# Side-chain swaps in a minibinder against rhodocoxin

The starting design is a 69-residue minibinder that sits with its third and fourth helices against the target, rhodocoxin from Pseudomonadota.

Target sequence: MPGVTVILREGEAVAVEAEIGVSMMEAIRNAGIDEVVALCGGSCSCATCHVFVEEGAEALPEMGADEADMLECSLYRQPNSRLSCQLPVTAATAGLVVRIAPEE

Starting design: GYEELVRWLREHGEEDLVEILRERLSEEKRERIVRIWYRMMAHPGSGMSAEDIVRILRRIIKILAIKEQ

Predicted starting complex, target first:
């Protein structure tokens, strides 16, 4: 299981062993990290799974139009913003570092 | 489109959101909201109720109204 680092809103870094074949949102929630809410269940209709990619962006798919559309509805969008529901866990995502975006 | 969304919101008692859409948002932002609403309506297997969809739309509309400032 690839290991990823999730940085919580208060700054704690948590090591997560992520199952290949789920989304990064699911991996974070399965690890018991409730700061990611997943209000729309991963349908790319909300931004409650918003994260900043601190390391490992080269392993991630290109941002799609629906994801970009939703990030335009966030007060905290930055160049490294992604919706974690749109990020698949693969072997190449080992070592990924994400930071959970502020609650909005 | 947009008029369809307005009717849907009124049917769900969301007149305050309709007023924000009409009074405070640009056409571009209204169109974005319509696209997002269609996406939610197209995913019935997601388990979202109408109440869930309203909650999401309220959140988005209020954020976009802030960004118009």
């Amino acid at each position: 299981m690839p290991g990823v680092t999730v940085i919580l809103r208060e700054g704690e870094a948590v090591a997560v062993e992520a199952e290949i074949g789920v989304s990064m949102m699911e991996a974070i929630r399965n690890a018991g990290i409730d700061e990611v809410v997943a209000l729309c269940g991963g349908s790319c209709s909300c931004a409650t799974c918003h994260v900043f990619v601190e390391e490992g962006a080269e392993a991630l798919p290109e941002m799609g139009a629906d994801e970009a559309d939703m990030l335009e509805c966030s007060l905290y969008r930055q160049p490294n913003s992604r919706l974690s529901c749109q990020l698949p866990v693969t072997a190449a995502t080992a070592g990924l570092v994400v930071r959970i975006a502020p609650e909005e | 489109g947009y008029e369809e969304l307005v009717r849907w919101l009124r049917e769900h008692g969301e007149e305050d959101l309709v007023e924000i859409l009409r009074e405070r948002l640009s056409e571009e932002k209204r169109e974005r909201i319509v696209r997002i609403w269609y996406r939610m309506m197209a995913h019935p297997g997601s388990g979202m109720s109408a109440e869930d969809i309203v909650r999401i739309l309220r959140r988005i509309i209020k954020i976009l109204a802030i960004k118009e400032q």

Binder helix 3 presents Arg32, Arg35 and Arg39 to an acidic helical stretch of the target containing Asp66, Asp69 and Glu72. Helix 4 lays mostly nonpolar side chains against target Leu39, Cys40, Met70, Cys73 and Leu75. All structures and effects on binding are computed predictions, not measurements.

Each swap is made in the binder, on the best sequence so far, called the working design.

## 1. I36R

I36R puts a charge in helix 3, where binder Ile36 rests against target Ser45 and Met70. As long as it is included, the binder is predicted to fall far short of the working design. No reliable pose emerges, plausibly because a long, charged side chain suits this partly nonpolar site poorly.

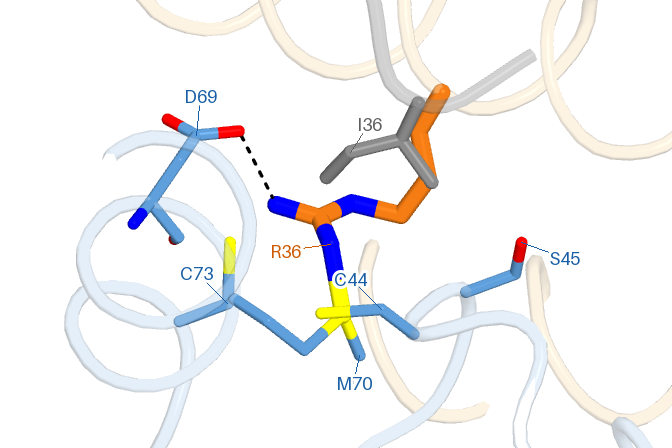
I36R, with the old side chain in gray, the new in orange, and target residues including Ser45 and Met70 in blue. Each close-up shows one of several predicted models, with close polar atoms joined by dashes; the text follows the consensus of the predictions, so the two can differ.

## 2. M40N, I60L and L64V

Binder Met40 in helix 3 touches target Ser45. In helix 4, Ile60 touches target Met70 and Cys73, and Leu64 also meets Cys73. If M40N, I60L and L64V are introduced, the target is expected to find the binder a looser partner. Asn40 hydrogen-bonds to Ser45 and Val64 keeps Cys73, but Leu60 retains only Met70, and binder Arg39 loses its salt bridge to target Asp69. Thinner packing may contribute, though no swap is isolated.

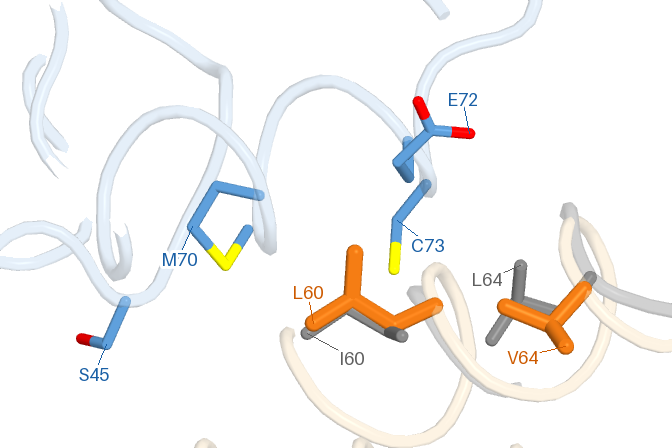
I60L and L64V beside target Met70 and Cys73.

## 3. I60V and L64K

I60V shortens the side chain over target Met70 and Cys73, while L64K replaces the leucine on Cys73 with a charged residue. The prediction: a much worse binder. The complex has no dependable arrangement, perhaps because the pair strips nonpolar cover from Cys73.

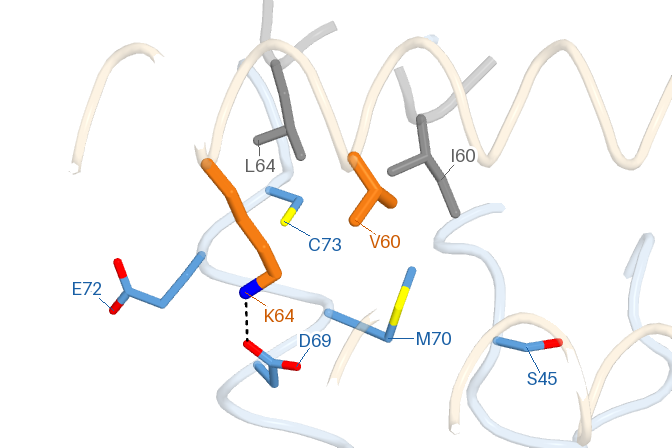
I60V and L64K near target Met70, Glu72 and Cys73.

## 4. G47P

G47P alters the loop between helices 3 and 4, where binder Gly47 has no lasting target contact. With it included, the binder is predicted to track the working design closely. Pro47 makes no steady contact either, and any stiffening of the loop brings no evident benefit here. The swap is not kept.

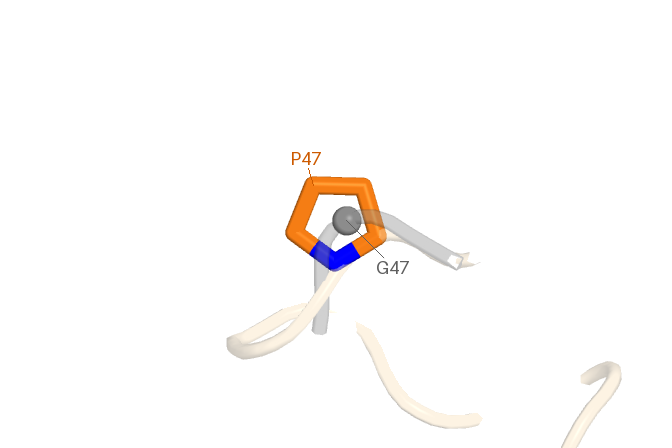
G47P, with no target residue close enough to draw.

## 5. R35Q

R35Q neutralizes a helix 3 arginine that forms a salt bridge with target Asp69. If it is built in, the target is expected to hold the binder more loosely. The variant cannot be placed with confidence. Glutamine can hydrogen-bond but cannot form an ion pair, so this single swap suggests that the charge matters.

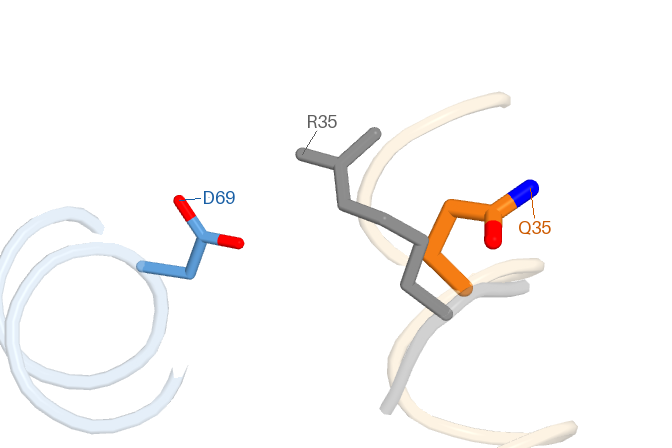
R35Q beside target Asp69.

## 6. R32M and R55D

R32M replaces a helix 3 arginine that lies against target Asp69, Glu72 and Cys73 and pairs with Asp69. R55D replaces one in helix 4 that only grazes target Leu39. The computed result: essentially no change in binding, and neither swap is kept. Met32 still touches Asp69 and Glu72, while Asp55 has no regular partner. Binder Lys29 gains a salt bridge to Glu72, possibly offsetting the bridges to Asp69 lost from binder positions 32 and 39.

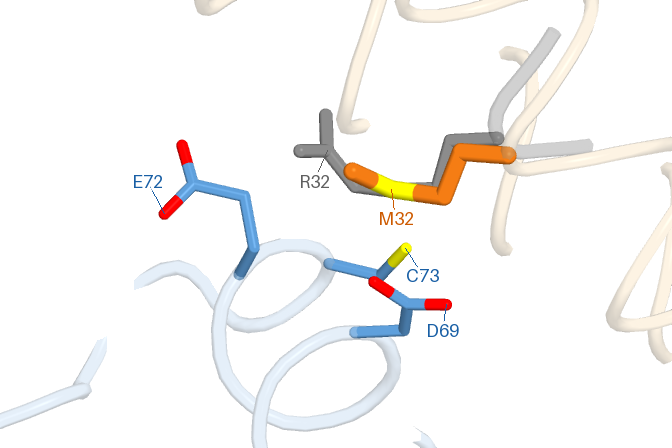
R32M beside target Asp69, Glu72 and Cys73.

## 7. R35K, L64Y and K67Q

Binder Arg35 pairs with target Asp69, and Leu64 covers target Cys73. Near the end of helix 4, Lys67 hydrogen-bonds to the backbone of target Glu72 and Ser74 and leans on Leu75. As long as R35K, L64Y and K67Q are present, the binder is predicted to underperform the working design badly. No trustworthy pose is found. Tyrosine's bulk or the loss of Lys67's bonds could be responsible, but the effects cannot be separated.

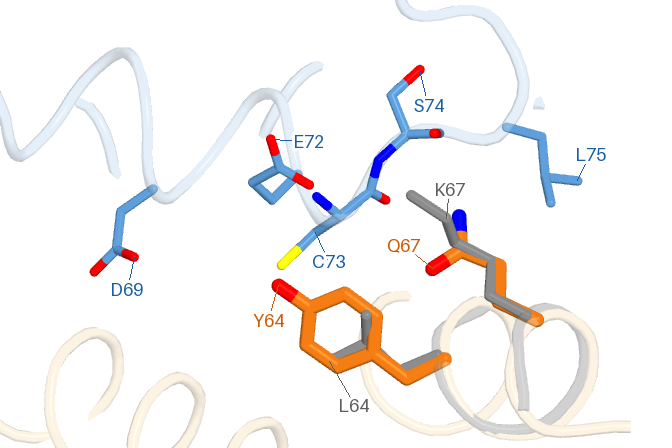
K67Q and L64Y, laid onto the earlier pose, near target Glu72, Cys73, Ser74 and Leu75.

## 8. R32E and R39Y

R32E reverses the charge facing target Asp69, Glu72 and Cys73. R39Y removes a helix 3 arginine that bridges to target Asp66 and Asp69 and hydrogen-bonds to the backbone of target Cys44. If both are introduced, the target is predicted to find a looser partner. The binder adopts a different pose, with Tyr39 at target Met1, Gly3 and Glu17, and Glu32 by target Ala13 and the like-charged Glu12. The acidic stretch probably no longer complements helix 3.

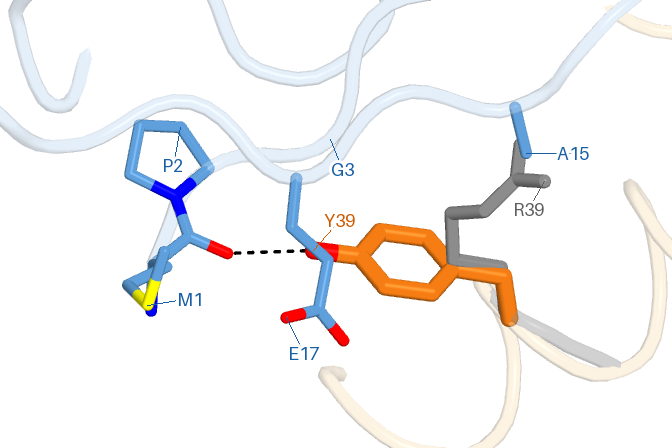
R39Y, with the old binder laid onto the new pose, near target Met1, Gly3 and Glu17.

## 9. R32H and R39N

R32H and R39N exchange the same arginines, partners of target Asp69 and, for Arg39, Asp66, for shorter and largely neutral residues. The modelled outcome: a far worse binder. No convincing pose remains. Since no negative charge is added, losing the reach and charge of both arginines appears damaging in itself.

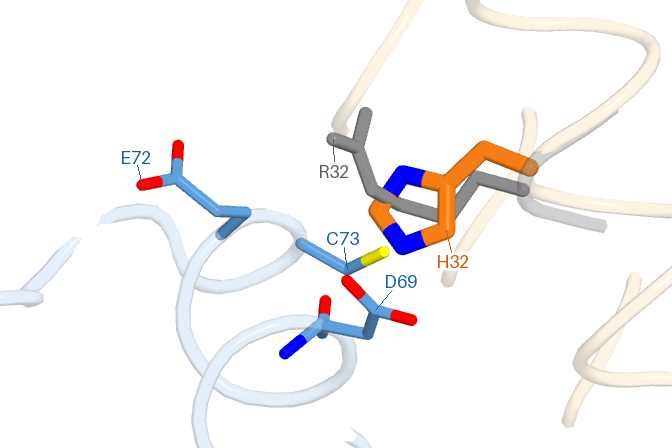
R32H near target Asp69, Glu72 and Cys73.

## 10. I63K

I63K changes a helix 4 isoleucine that contacts target Ser74, Leu75 and Glu104. While it carries this swap, the binder is expected to trail the working design. Lys63 keeps Leu75 and forms a salt bridge with Glu104, but leaves Ser74. The new ion pair apparently does not repay the loss of a branched, nonpolar side chain.

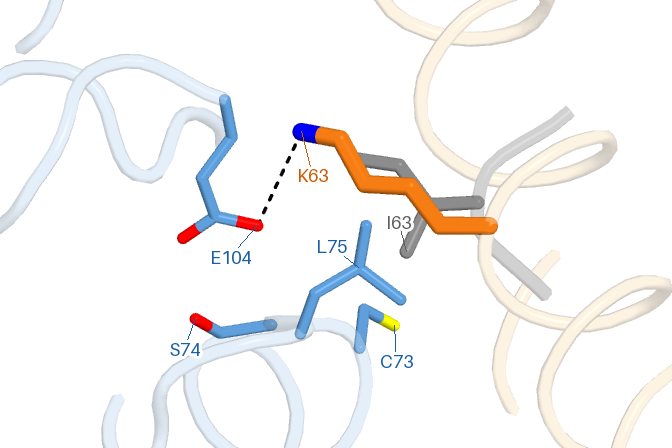
I63K among target Ser74, Leu75 and Glu104.

## 11. R35K and I36S

R35K keeps the charge opposite target Asp69, while I36S shrinks the side chain against target Ser45 and Met70. If both are engineered in, the predicted partnership is looser. Lys35 preserves the salt bridge. Ser36 hydrogen-bonds to the Ser45 backbone but gives up Met70, and binder Arg39 loses its bridge to Asp69. Lost nonpolar packing is a plausible cause, although neither swap is tested alone.

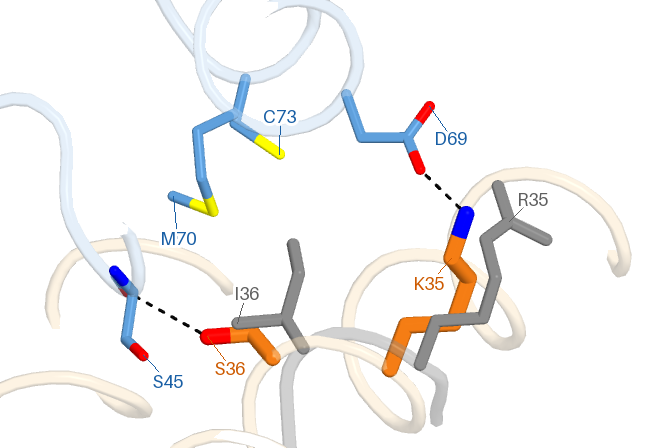
I36S and R35K near target Ser45, Asp69 and Met70.

## 12. R32L, M40Q and G47P

Binder Arg32 lies along target Asp69, Glu72 and Cys73, Met40 touches target Ser45, and Gly47 has no steady partner. R32L, M40Q and G47P together: a better binder by prediction, and the new working design.

Leu32 keeps the arginine's packing without its salt bridge, Gln40 adds a hydrogen bond to the Ser45 backbone, and Pro47 now meets target Cys40. Binder Lys29, Met48 and Arg59 gain contacts with target Glu72, Leu39 and Glu104, respectively, while binder Ile56, Ile60 and Ile63 lose target Cys40, Met70 and Ser74. A closer fit to the target's loop may explain the gain. G47P alone is neutral, so the benefit seems to need at least one of its companions.

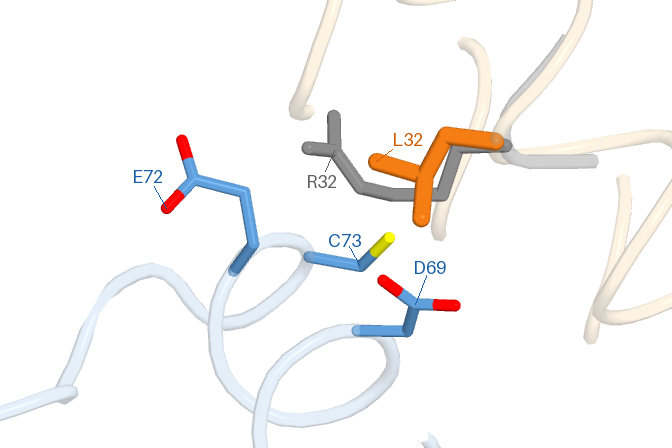
R32L beside target Asp69, Glu72 and Cys73.

## 13. I36Y, R39K and R55W

Binder Ile36 sits on target Ser45 and Met70, Arg39 engages target Cys44, Asp66 and Asp69, and Arg55 skims target Leu39. As long as I36Y, R39K and R55W are included, predicted binding is far below that of the working design. Tyr36 keeps the packing and bonds to the Ser45 backbone, while binder Gln40 loses its own backbone bond and packing there. Lys39 holds only Asp66, and Trp55 settles on Leu39. Crowding at Ser45 and lysine's more limited hydrogen bonding may both contribute.

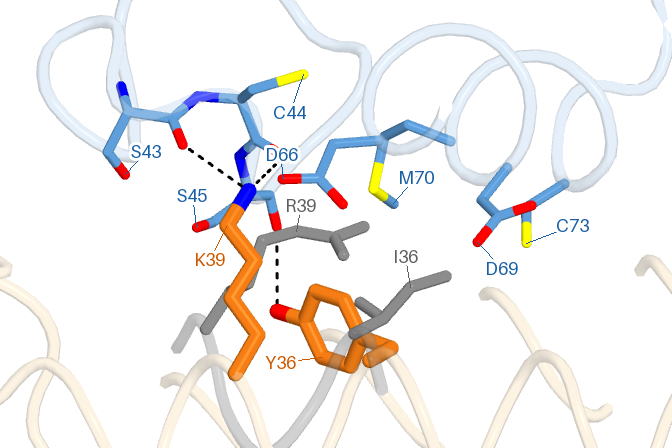
R39K and I36Y near target Cys44, Ser45, Asp66, Asp69 and Met70.

## 14. P44L

P44L replaces a binder loop proline that has no persistent target contact. If it is introduced, the target is predicted to find the binder a tighter partner, and the swap is carried forward. Leu44 also lacks a steady contact, so the contacts do not explain the gain. Altered loop flexibility is one possibility.

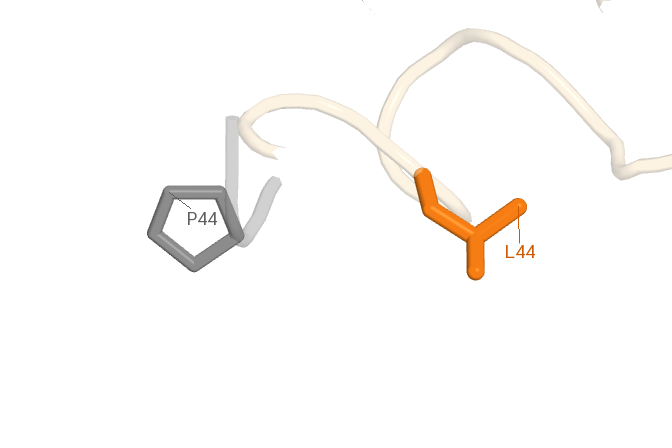
P44L, with the old binder laid onto the new pose and no target residue close enough to draw.

## 15. E15H, E19R and E31G

E15H and E19R in helix 2, with E31G in helix 3, remove glutamates that do not steadily touch the target. The prediction: binding about unchanged. The replacements also stay out of the interface, which probably accounts for the tolerance. None is retained.

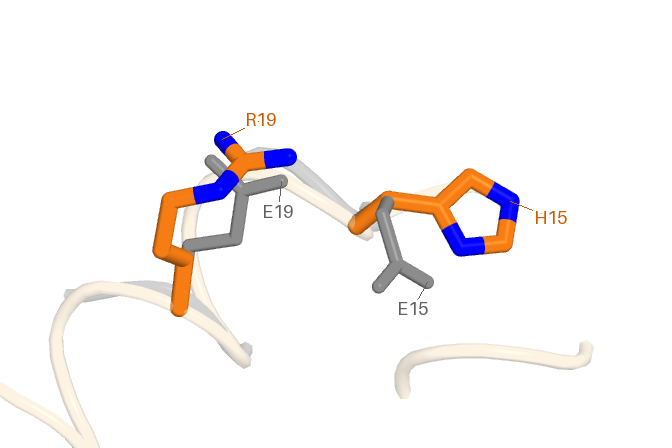
E15H and E19R, with no target residue near enough to show.

## 16. S46E

S46E adds a negative charge at a binder loop position with no regular target partner. With it in place, the binder is expected to stay roughly level with the working design. Glu46 finds no partner either and presumably lies clear of the target's acidic groups. The working design keeps serine.

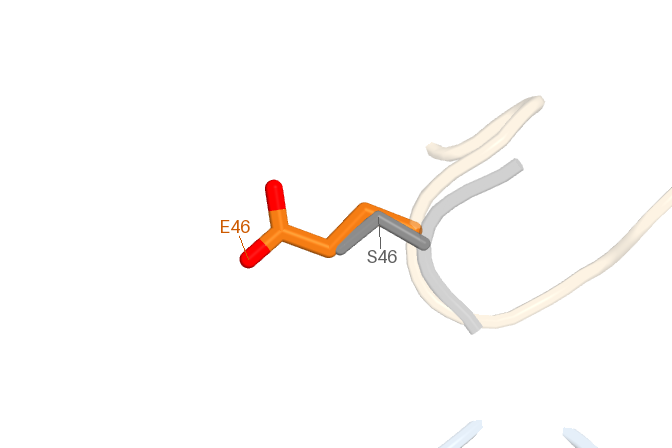
S46E, with no target residue within drawing range.

## 17. P47Y and R59H

Binder Pro47 rests on target Cys40, and Arg59 in helix 4 lies against target Glu104 and bonds to its backbone. If P47Y and R59H are built in, the target is expected to find a looser partner. Tyr47 spans target Cys40 and Gly41, and His59 still touches and hydrogen-bonds to Glu104, but binder Ile56 loses its contact with target Cys46. A small shift in the seating of helix 4 could underlie the result.

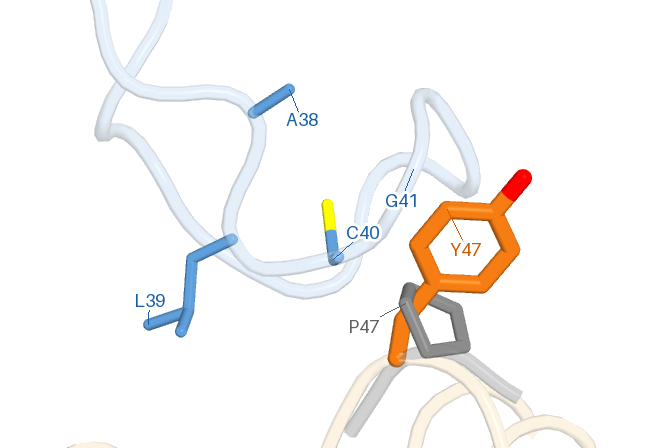
P47Y near target Leu39, Cys40 and Gly41.

## 18. R35L, D52I and I56R

Binder Arg35 pairs with target Asp69. In helix 4, Asp52 and Ile56 both touch target Leu39, and Ile56 also reaches target Cys46. R35L, D52I and I56R combined: a far worse binder in the prediction. Its placement is uncertain. Losing the charge at position 35 echoes design 5, and an arginine at the nonpolar Leu39 site may add to the cost.

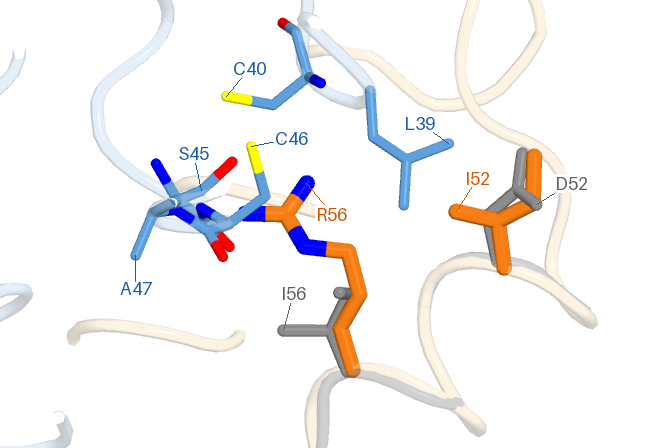
I56R and D52I, laid onto the earlier pose, near target Leu39, Cys40 and Cys46.

## 19. Y38P and I60M

Binder Tyr38 in helix 3 has no steady target contact, and Ile60 now touches only target Cys73. As long as Y38P and I60M are included, the binder is predicted to outbind the working design, and both are kept. Met60 reaches target Met70 as well as Cys73. Binder Ile36 gains target Asp69, while binder Lys29 loses its bridge to target Glu72. Methionine's flexible reach may fill the site better, but proline can bend a helix, so neither swap earns sole credit.

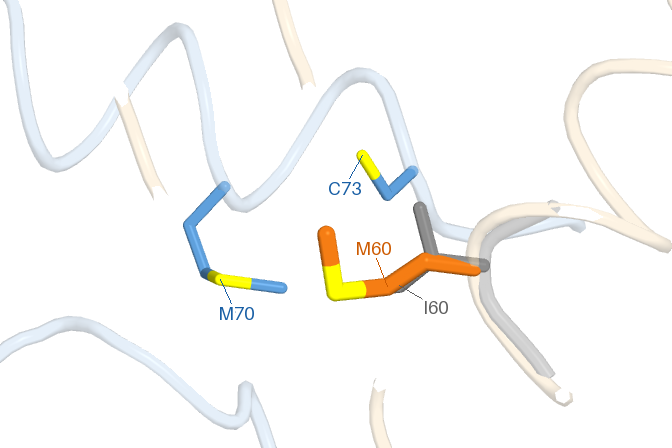
I60M beside target Met70 and Cys73.

## The final design

Design 19 is the best overall, carrying R32L, Y38P, M40Q, P44L, G47P and I60M. It is predicted to bind far better than the starting design, and its interface is modelled with confidence.

Final sequence: GYEELVRWLREHGEEDLVEILRERLSEEKRELIVRIWPRQMAHLGSPMSAEDIVRILRRMIKILAIKEQ

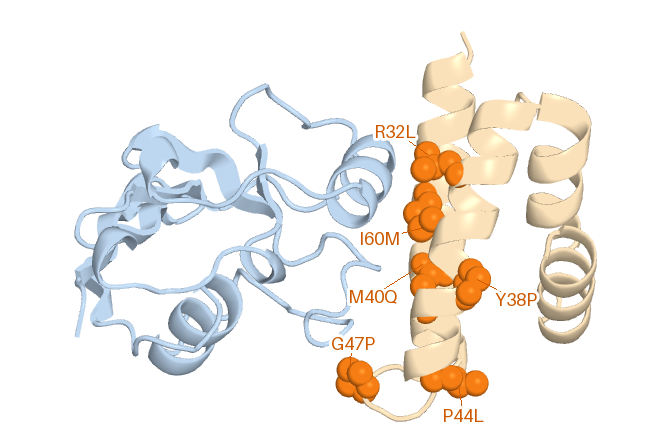
The whole final complex, with the target in pale blue, the binder in pale orange and side chains that differ from the start as orange spheres.

## What rhodocoxin wants from a binder

The predictions favor positive charge facing target Asp66 and Asp69, supplied by binder Arg39 and Arg35, with Arg39 also bonding to the target's Cys44 backbone. The evidence is most direct for position 35, since position 39 changes only alongside other swaps. Position 32 needs no charge, and leucine serves there.

They also favor nonpolar, nonaromatic side chains along target Met70, Cys73 and Leu75, namely binder Ile36, Met60, Ile63 and Leu64. Binder Lys67 borders this patch with hydrogen bonds to the target backbone. At the target's loop, the preferred combination sets binder Gln40 on Ser45, Pro47 on Cys40, and Ile56 on Leu39 and Cys46. Binder Leu44 helps without a steady contact.

The changes to avoid, by these predictions, are removing Arg35 or Arg39, placing charge at binder positions 36, 56, 63 or 64, and making position 36 much smaller or bulkier, though several of these lessons rest on combined swaps. A new salt bridge or hydrogen bond does not appear to compensate for lost nonpolar packing.